# Worked Problems at a Helical Interface: A Small Binder for a DUF4326 Domain

## The starting design and how it sits

The target is a DUF4326 domain-containing protein; DUF marks a domain family of unknown function. The binder is a 78-residue minibinder made of four helices. Every structure and every outcome below is computed: the effects on binding are a prediction model's reasonable guesses, and none has been measured.

Target sequence: MAVLNKHHHGGQIPQGAVNIMRGTLFGNPFVIGRDGDRTEVVEKYRQYLWKRIREDYTFMNAVYKLHGRDLCCCCAPAACHGHVLERAAAWLELRSRPAEENQSDAPAGR

Starting binder sequence: SNSSERLKKKKKAIKKFGKKMKENGVTGDEERNMLTFMFIIFKEEAQDPEELKEILKEMRKVNPEAADEIAKRVEKKL

Computed backbone of the complex, before any changes:
Amino acid sequence: MAVLNKHHHGGQIPQGAVNIMRGTLFGNPFVIGRDGDRTEVVEKYRQYLWKRIREDYTFMNAVYKLHGRDLCCCCAPAACHGHVLERAAAWLELRSRPAEENQSDAPAGR
Amino acid sequence: SNSSERLKKKKKAIKKFGKKMKENGVTGDEERNMLTFMFIIFKEEAQDPEELKEILKEMRKVNPEAADEIAKRVEKKL
């Protein structure tokens, strides 16, 4: 699972990748400049994402289903909300495993 | 403290979530996964083991097998 930049793929979403840019289900509603610098905007997205996951099972399931899929944005390798989604999907997938398989170390944080 | 109100809110969320899953035909392993995720999130916020028991009791109303599996997961960690 990787965060891809469509500008590295001919301006198109690579086959099998999920579009996470603004205007999609996974888009970041926070704007750099208006809502803070890049770090602040990404942190705002993280808090927004987890609040939404807790409140909306359809969205939580959609995030869970991202695991193992490449995510396509327009800003990687710079820090972006795609890395937040990647962590969230991994967090959910790890917890979906039977308890015996989930006895090893889990990824840090959400 | 308002721990009773927080628990009531969590139980209401479980009831609403269970109803939505049934309305959308979400059953079996997918239903269990969703309840498991919800429980783990609530456990990180819990301050009292009795709160977790009440949450599991509410989840059992949605899916008893899922609640049993979730209970096994936390029994080994508690």
């Amino acid at each position: 699972m990787a965060v891809l930049n469509k500008h590295h793929h001919g301006g198109q979403i690579p086959q099998g990748a999920v579009n996470i840019m603004r205007g999609t289900l996974f888009g970041n509603p926070f704007v750099i400049g208006r809502d803070g610098d890049r770090t602040e905007v990404v942190e705002k997205y993280r808090q927004y994402l987890w609040k939404r996951i807790r409140e909306d099972y359809t969205f939580m399931n959609a995030v869970y289903k991202l695991h193992g899929r490449d995510l396509c944005c327009c800003c990687a390798p710079a820090a972006c909300h795609g890395h937040v989604l990647e962590r969230a999907a991994a967090w959910l997938e790890l917890r979906s495993r039977p308890a015996e398989e989930n006895q090893s170390d889990a990824p840090a944080g959400r | 403290s308002n721990s009773s109100e927080r628990l009531k809110k969590k139980k209401k969320a479980i009831k609403k979530f269970g109803k939505k899953m049934k309305e959308n035909g979400v059953t079996g392993d997918e239903e269990r996964n969703m309840l498991t995720f919800m429980f783990i999130i609530f456990k990180e916020e819990a301050q009292d083991p009795e709160e977790l028991k009440e949450i599991l009791k509410e989840m059992r109303k949605v899916n008893p097998e899922a609640a049993d599996e979730i209970a096994k997961r936390v029994e080994k960690k508690l």

Helices 1 and 2 of the binder do most of the touching. From helix 1, Phe17 packs on target Tyr57 and Met60, and Met21 also packs on Tyr57. Helix 2 runs across the middle of the site. Its Phe37 meets target Met60, Tyr64, Leu92, Arg95 and Ser96, while Ile40 and Ile41 lie against Trp91, Arg95, Trp50 and Arg54. Polar contacts surround this core: binder Glu30 with target Asn61 and Lys65, Asn33 with Tyr64, and Glu44 with Arg110. From helix 4, Arg73 hydrogen-bonds to the backbone of target Arg97 and packs on Ala99.

In each problem, the replacement is made in the parent sequence, meaning the best design so far. Try to guess the outcome before reading the solution.

## The Tyr57 edge and the Trp50 side

Problem, trial 1. Lys20, on helix 1 of the binder, has no steady contact with the target in the starting design. What does Lys20Ala do?

Solution. The variant is less likely to bind, by the model, and the parent sequence stays as it was. No dependable placement for Ala20 emerges. Since Lys20 had no steady contact to lose, the contacts do not explain the result.

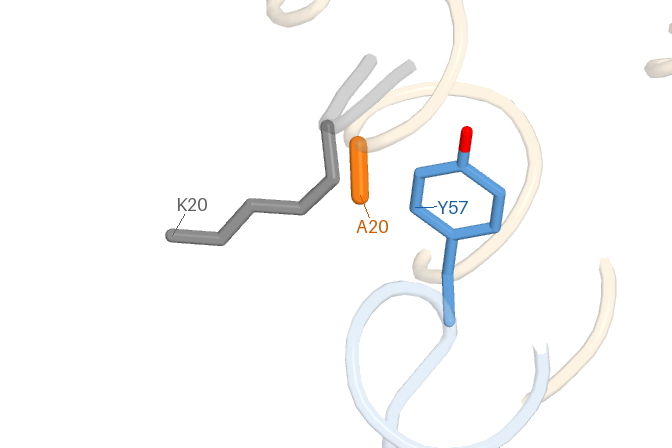
Close-up of Lys20Ala near target Tyr57, with the old side chain gray, the new one orange and the target's residues blue. These views use one predicted model apiece and draw its polar contacts as dashes; the text counts only contacts that most of the models share.

Problem, trial 2. Ile41, on helix 2, packs on target Trp50 and Arg54. What follows from Ile41Thr, which swaps a nonpolar side chain for a smaller one with a hydroxyl?

Solution. The predicted effect is negative, so Ile41 is kept. The model does not settle on a pose for the variant. A likely reason is that threonine offers less nonpolar surface to the tryptophan.

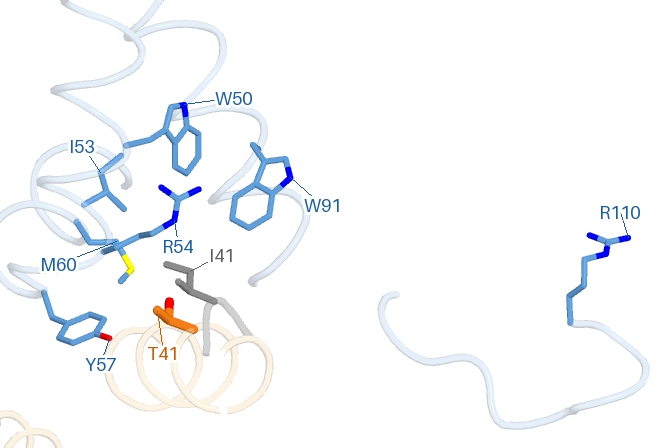
Close-up of Ile41Thr, with target residues including Trp50, Arg54 and Trp91.

Problem, trial 3. Three replacements arrive together: Phe17Met, Met34Tyr and Thr36Glu. Phe17 packs on target Tyr57 and Met60, Met34 on Met60 and Asn61, and Thr36 only grazes Arg95. How does the set fare?

Solution. It comes out behind in the prediction, and the parent sequence is unchanged. The model gives no trustworthy pose from which to read new contacts. Two packing residues change at once, so the loss cannot be assigned to any one of the three.

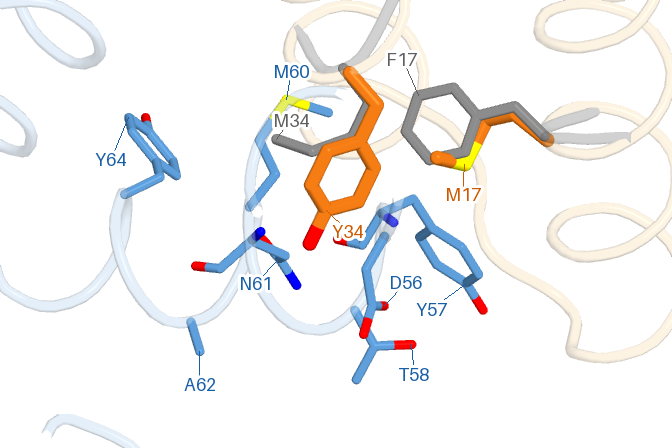
Close-up of Met34Tyr and Phe17Met laid onto the earlier design's pose, with target residues including Tyr57, Met60, Asn61 and Tyr64.

## The centre of helix 2

Problem, trial 4. Phe37 has the broadest contact in the starting design, packing on target Met60, Tyr64, Leu92, Arg95 and Ser96. Phe37Tyr keeps the aromatic ring and adds a hydroxyl. Is that tolerated?

Solution. The variant is expected to be a weaker binder, and Phe37 remains. Its pose is uncertain, so no new contacts can be listed. The added polar group probably suits this largely nonpolar contact poorly.

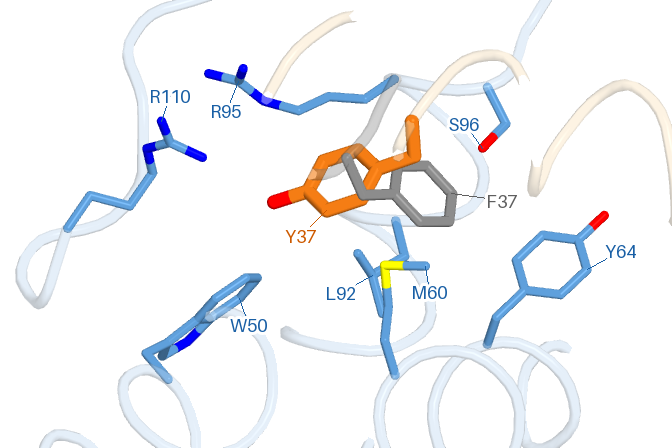
Close-up of Phe37Tyr, with target residues including Met60, Tyr64, Leu92, Arg95 and Ser96.

Problem, trial 5. Phe17Tyr, Glu45Leu and Arg73Leu are made together. Phe17 packs on target Tyr57 and Met60, Glu45 just reaches Arg54, and Arg73 hydrogen-bonds to the backbone of Arg97 and packs on Ala99. What is the combined effect?

Solution. By the model, this triple variant is less likely to bind, and none of it is carried forward. Again the placement is unreliable. Leucine cannot make the side-chain hydrogen bond that Arg73 made, which may contribute, but the trial does not separate the three changes.

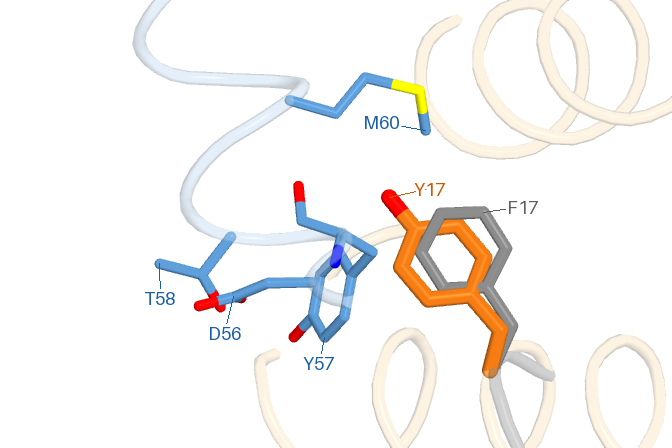
Close-up of Phe17Tyr laid onto the earlier design's pose, with target residues including Tyr57 and Met60.

Problem, trial 6. Lys20 returns, still without a steady target contact. Lys20Leu gives it a sizeable nonpolar side chain in place of a charged one. Does that help?

Solution. The predicted effect is negative, and the parent sequence keeps Lys20. The model reaches no firm pose. Leucine and the alanine of trial 1 both remove the positive charge, so that charge may matter, although no contact shows how.

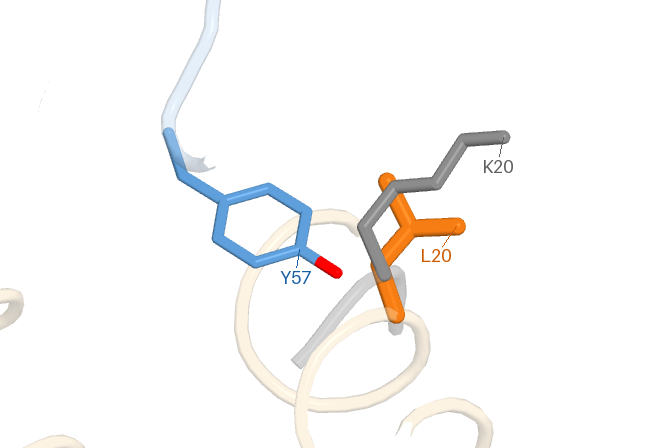
Close-up of Lys20Leu near target Tyr57.

Problem, trial 7. Lys10Arg, Phe37Ile and Ile40Glu are made together. Lys10, on helix 1, has no steady contact; Phe37 has the broad contact described above; Ile40 packs on target Trp91 and Arg95. What happens?

Solution. The triple variant comes out ahead in the prediction and becomes the new parent sequence. Ile37 still packs on target Met60, Tyr64, Leu92 and Ser96, though not on Arg95. Glu40 packs on Arg95, while Arg10 packs on Arg54 despite their like charges. Thr36 gains contact with Ser96, and Glu30 loses its hydrogen bond to Asn61. Glutamate's negative charge plausibly suits Arg95, but the gain belongs to the set.

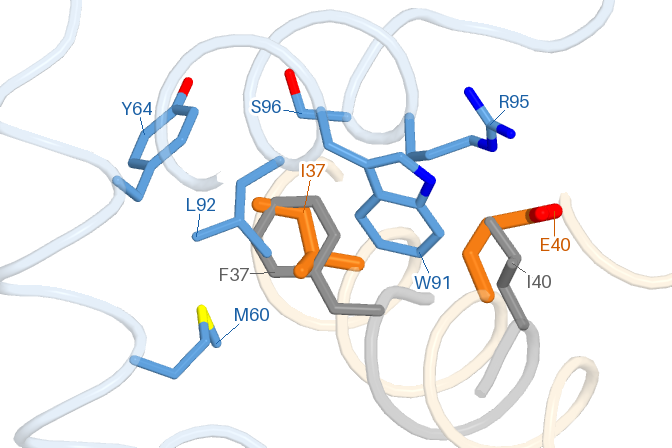
Close-up of Phe37Ile and Ile40Glu, with target residues Met60, Tyr64, Trp91, Leu92, Arg95 and Ser96.

## Around Arg54 and Arg95

Problem, trial 8. Ala13, on helix 1, has no steady target contact in the new parent sequence. Can Ala13Met, with its longer nonpolar side chain, find one?

Solution. The model sees next to no difference, and Ala13 stays. Met13 only grazes target Arg54 and Glu55. Such light contact with two charged residues probably offers a nonpolar side chain little.

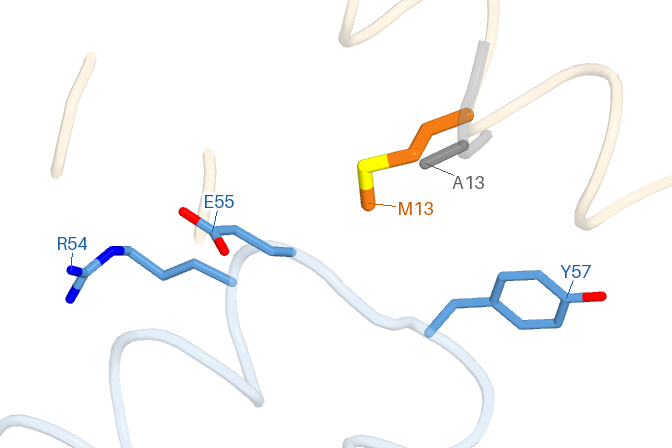
Close-up of Ala13Met, with target residues Arg54, Glu55 and Tyr57.

Problem, trial 9. Glu40, introduced in trial 7, packs on target Arg95. What does Glu40Lys, a reversal of charge, do?

Solution. It is expected to be a weaker binder, and Glu40 is retained. Lys40 still packs on Arg95, but now like charge faces like, a probable reason for the loss. Elsewhere, Met34 loses its packing on Asn61, Thr36 its packing on Ser96, and Arg73 its hydrogen bond to the backbone of Arg97.

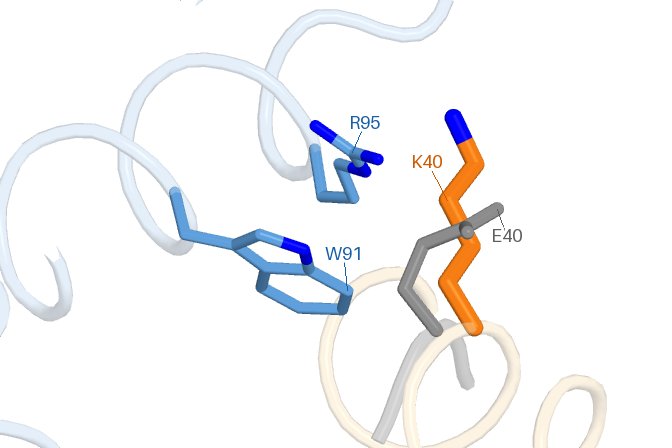
Close-up of Glu40Lys, with target residues Trp91 and Arg95.

Problem, trial 10. In this parent sequence Ile41 packs on target Arg54 and Trp91. Would Ile41Tyr, larger and aromatic, do better beside the tryptophans?

Solution. It falls behind in the prediction, so Ile41 stays. Tyr41 does pack on both Trp50 and Trp91, but the packing on Arg54 goes, and Arg10 is no longer close to Arg54. The bulkier side chain may simply fit less well here.

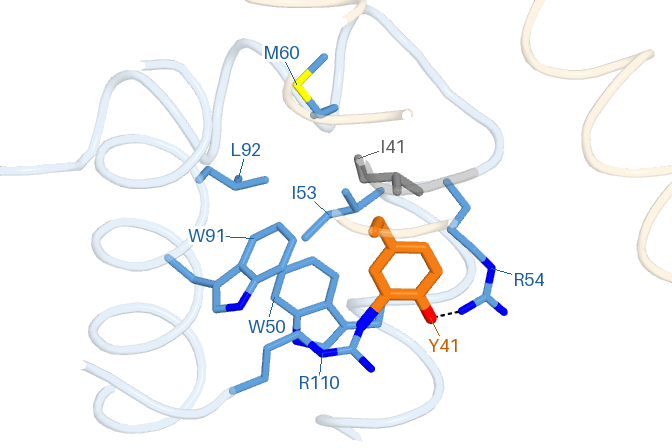
Close-up of Ile41Tyr, with target residues including Trp50, Arg54 and Trp91.

Problem, trial 11. Met34Asp, Glu44Lys and Glu69Asp come together. Met34 packs on target Met60, Asn61 and Tyr64, Glu44 lightly touches Trp91, and Glu69, on helix 4, has no steady contact. What is the result?

Solution. The predicted effect is strongly negative, and the parent sequence stands. No reliable pose remains. A charged aspartate is a poor match for the packing that Met34 provided, which may account for part of the drop, but the three changes are not tested apart.

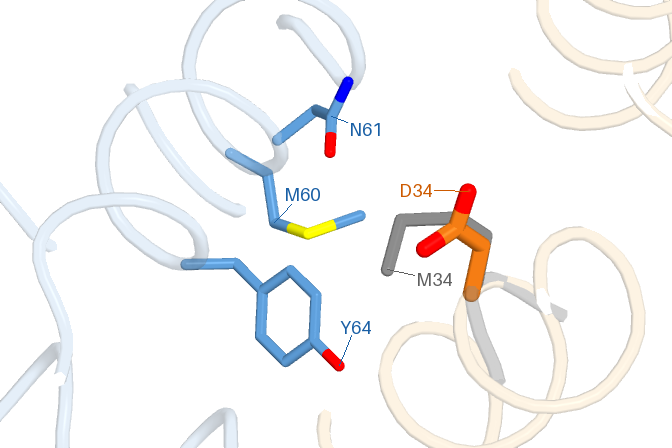
Close-up of Met34Asp laid onto the earlier design's pose, with target residues Met60, Asn61 and Tyr64.

## Helix 4 and a binder loop

Problem, trial 12. Lys76, on helix 4, packs on target Glu100 and forms a salt bridge with it. What is the cost of Lys76Tyr?

Solution. Almost none: the variant is about as likely to bind, by the model, and Lys76 is kept. Tyr76 has no steady target contact, while Arg10 gains a hydrogen bond to the backbone of Arg54. The salt bridge was perhaps worth little, or the new bond offsets its loss.

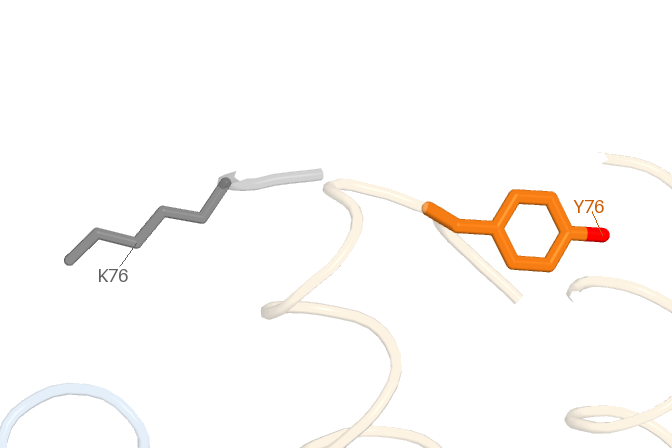
Close-up of Lys76Tyr with the old binder laid onto the new pose, where no target residue is close enough to be drawn.

Problem, trial 13. Thr27 lies in a loop of the binder and has no steady target contact. Thr27Ser keeps the hydroxyl and removes a methyl group. Can so small a change matter?

Solution. The variant is expected to be a stronger binder and becomes the parent sequence. Ser27 has no steady contact either. Arg73 gains a hydrogen bond to the backbone of target Arg95, while Met34 loses its packing on Tyr64 and Glu45 its salt bridge with Arg54. These mixed shifts do not clearly explain the gain.

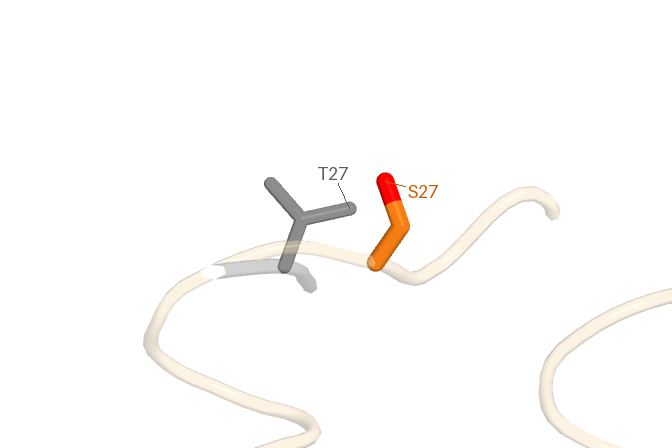
Close-up of Thr27Ser, where no target residue is close enough to be drawn.

## Tyr57 again, and the Asn61 to Ser96 stretch

Problem, trial 14. Lys16Leu, Phe17Ile and Lys76Asp are combined. Lys16 lightly touches target Tyr57, Phe17 packs on it, and Lys76 lightly touches Ala99 and Glu100. How does the trio do?

Solution. It comes out far behind in the prediction, and the parent sequence is unchanged. Leu16 and Asp76 have no steady contact, and Ile17 only grazes Tyr57. Lys20 also loses its packing there, Arg10 is no longer close to Arg54, and Met38 gains contact with Tyr57. Losing the aromatic ring at position 17 may weaken the Tyr57 contact, but the blame is shared.

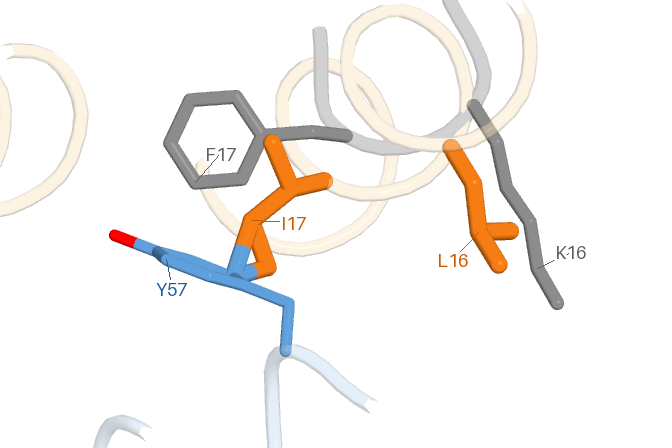
Close-up of Phe17Ile and Lys16Leu near target Tyr57.

Problem, trial 15. Lys20 now packs on target Tyr57. Does Lys20Ala fare differently in this parent sequence than in the first?

Solution. It does not; the predicted effect is again negative, and Lys20 remains. Ala20 still packs on Tyr57. Met34 regains Tyr64 and Glu45 its salt bridge with Arg54, while Arg73 loses its hydrogen bond to the backbone of Arg95. Losing the lysine's charge is a possible reason, consistent with all the trials at this position.

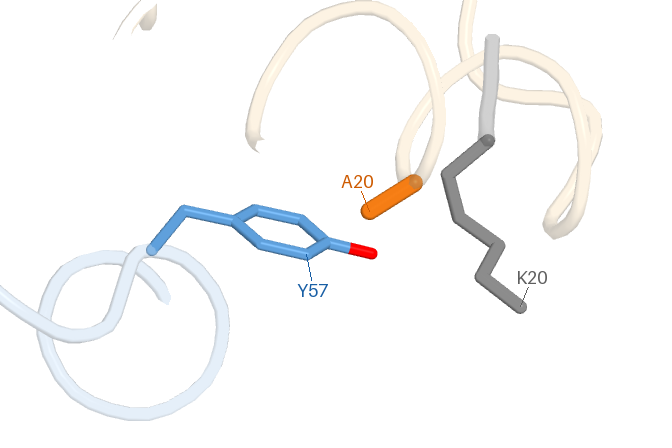
Close-up of Lys20Ala near target Tyr57 in the later parent sequence.

Problem, trial 16. Asn33, on helix 2, hydrogen-bonds to target Tyr64 and packs on Ser96. What does the longer, positively charged side chain of Asn33Arg do?

Solution. The variant comes out ahead in the prediction and is the new parent sequence. Arg33 hydrogen-bonds to Asn61 and packs on both Tyr64 and Ser96. Met21 gains packing on Tyr57, though Arg73 gives up its bond to the backbone of Arg95. The likely advantage is arginine's greater size, which lets it touch more of the target.

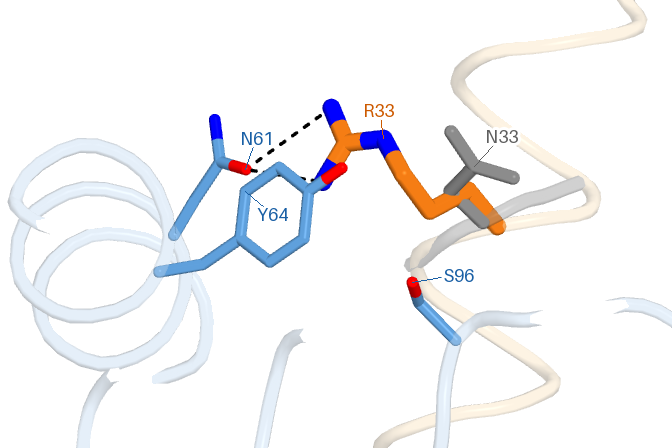
Close-up of Asn33Arg, with target residues Asn61, Tyr64 and Ser96.

## Position 41 and the outer surface

Problem, trial 17. Ile41 now packs on target Arg54, Trp91 and Leu92. What does Ile41Leu, a nonpolar side chain of the same size, change?

Solution. Binding is predicted to be about the same, and Ile41 stays. Leu41 packs on Arg54 and Trp91, and its backbone hydrogen-bonds to Arg54. Met34 gains Tyr64, and Met38 and Phe42 gain Tyr57, while Lys20 and Met21 lose Tyr57 and Arg10 moves away from Arg54. Similar size and polarity probably explain the near tie.

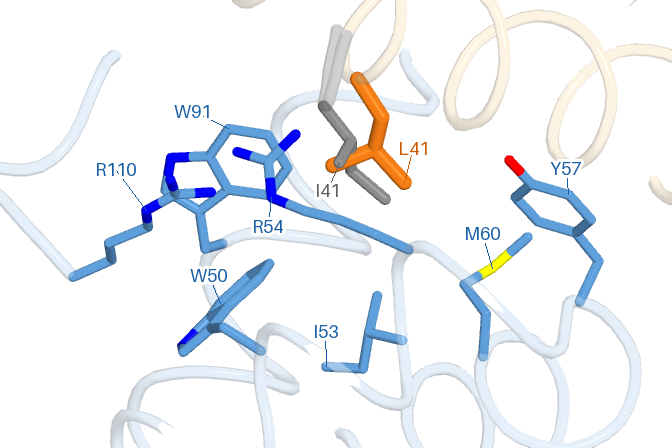
Close-up of Ile41Leu, with target residues including Trp50, Arg54, Tyr57 and Trp91.

Problem, trial 18. Lys76 has no steady target contact in this parent sequence. Does Lys76Arg, which keeps the positive charge, make a difference?

Solution. No clear change is predicted, and Lys76 is kept. Arg76 makes no steady contact either, which fits a replacement that preserves charge at a position outside the main interface.

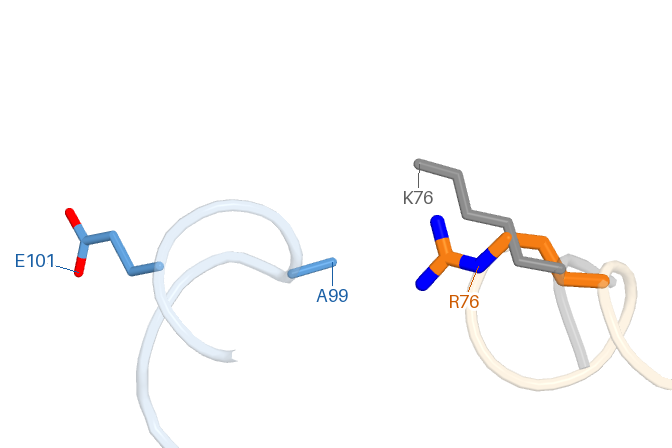
Close-up of Lys76Arg, with target residues Ala99 and Glu101.

Problem, trial 19. Asn2Ser, Leu35Tyr and Lys53Arg sit on helices 1, 2 and 3, and none of the old residues steadily touches the target. Is the set neutral?

Solution. It is not: the variant is less likely to bind, by the model, and the parent sequence stands. The new residues make no steady contact. Met34 gains Tyr57 and Tyr64 but loses Asn61, and Arg33 loses its packing on Tyr64. The contacts do not settle which replacement is responsible.

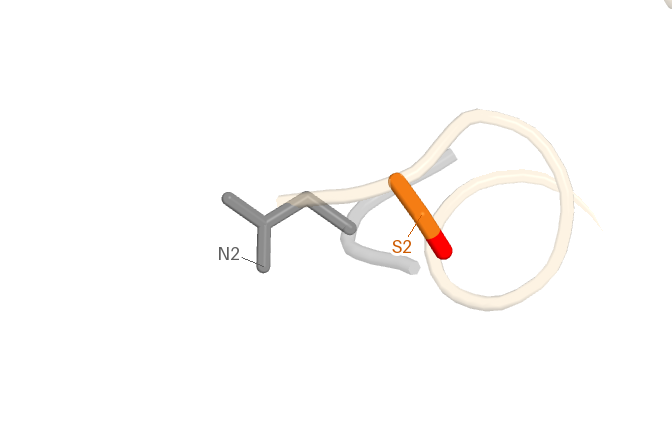
Close-up of Asn2Ser, where no target residue is close enough to be drawn.

The best design overall is therefore the parent sequence from trial 16, carrying Lys10Arg, Thr27Ser, Asn33Arg, Phe37Ile and Ile40Glu. It is predicted to be a far stronger binder than the starting design, and the model places its interface with confidence.

Final binder sequence: SNSSERLKKRKKAIKKFGKKMKENGVSGDEERRMLTIMFEIFKEEAQDPEELKEILKEMRKVNPEAADEIAKRVEKKL

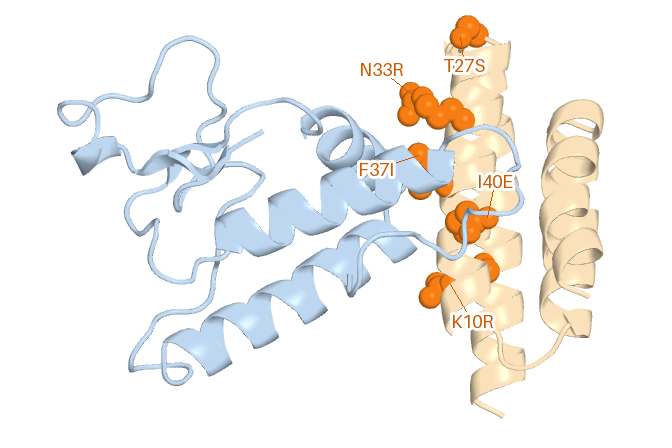
The whole final complex, with the target pale blue, the binder pale orange and the side chains that differ from the start shown as orange spheres.

## What this target wants from a binder

The predictions favor a nonpolar strip along helix 2, bordered by charge. Position 41 wants a mid-sized nonpolar side chain against target Arg54 and Trp91: isoleucine and leucine score alike, while threonine and tyrosine both fall behind. Position 37 also favors a nonpolar residue facing Met60, Tyr64, Leu92 and Ser96. Tyrosine is disfavored there, and isoleucine serves well, though it was tested only alongside other changes.

Near target Arg95, glutamate at position 40 is favored over lysine. Whether it beats the original isoleucine by itself is untested. In the final model, Glu40 and Glu44 both form salt bridges with Arg95, and Glu45 forms one with Arg54, so acidic side chains look well suited to this side. Arginine at position 33 is favored for its reach to Asn61, Tyr64 and Ser96.

At the Tyr57 edge, lysine at position 20 is worth keeping, since alanine and leucine both lower the prediction. Phe17 and Met34 also look worth keeping, but more tentatively, because they were changed only within groups. The same caution covers Arg73, which holds the backbone of Arg97.

Positions 13 and 76 appear tolerant of the single replacements tried. Thr27Ser is a reminder that a residue without target contact can still shift the prediction. Above all, the predictions advise against adding polar groups to the nonpolar strip or setting a positive charge at position 40, against Arg95.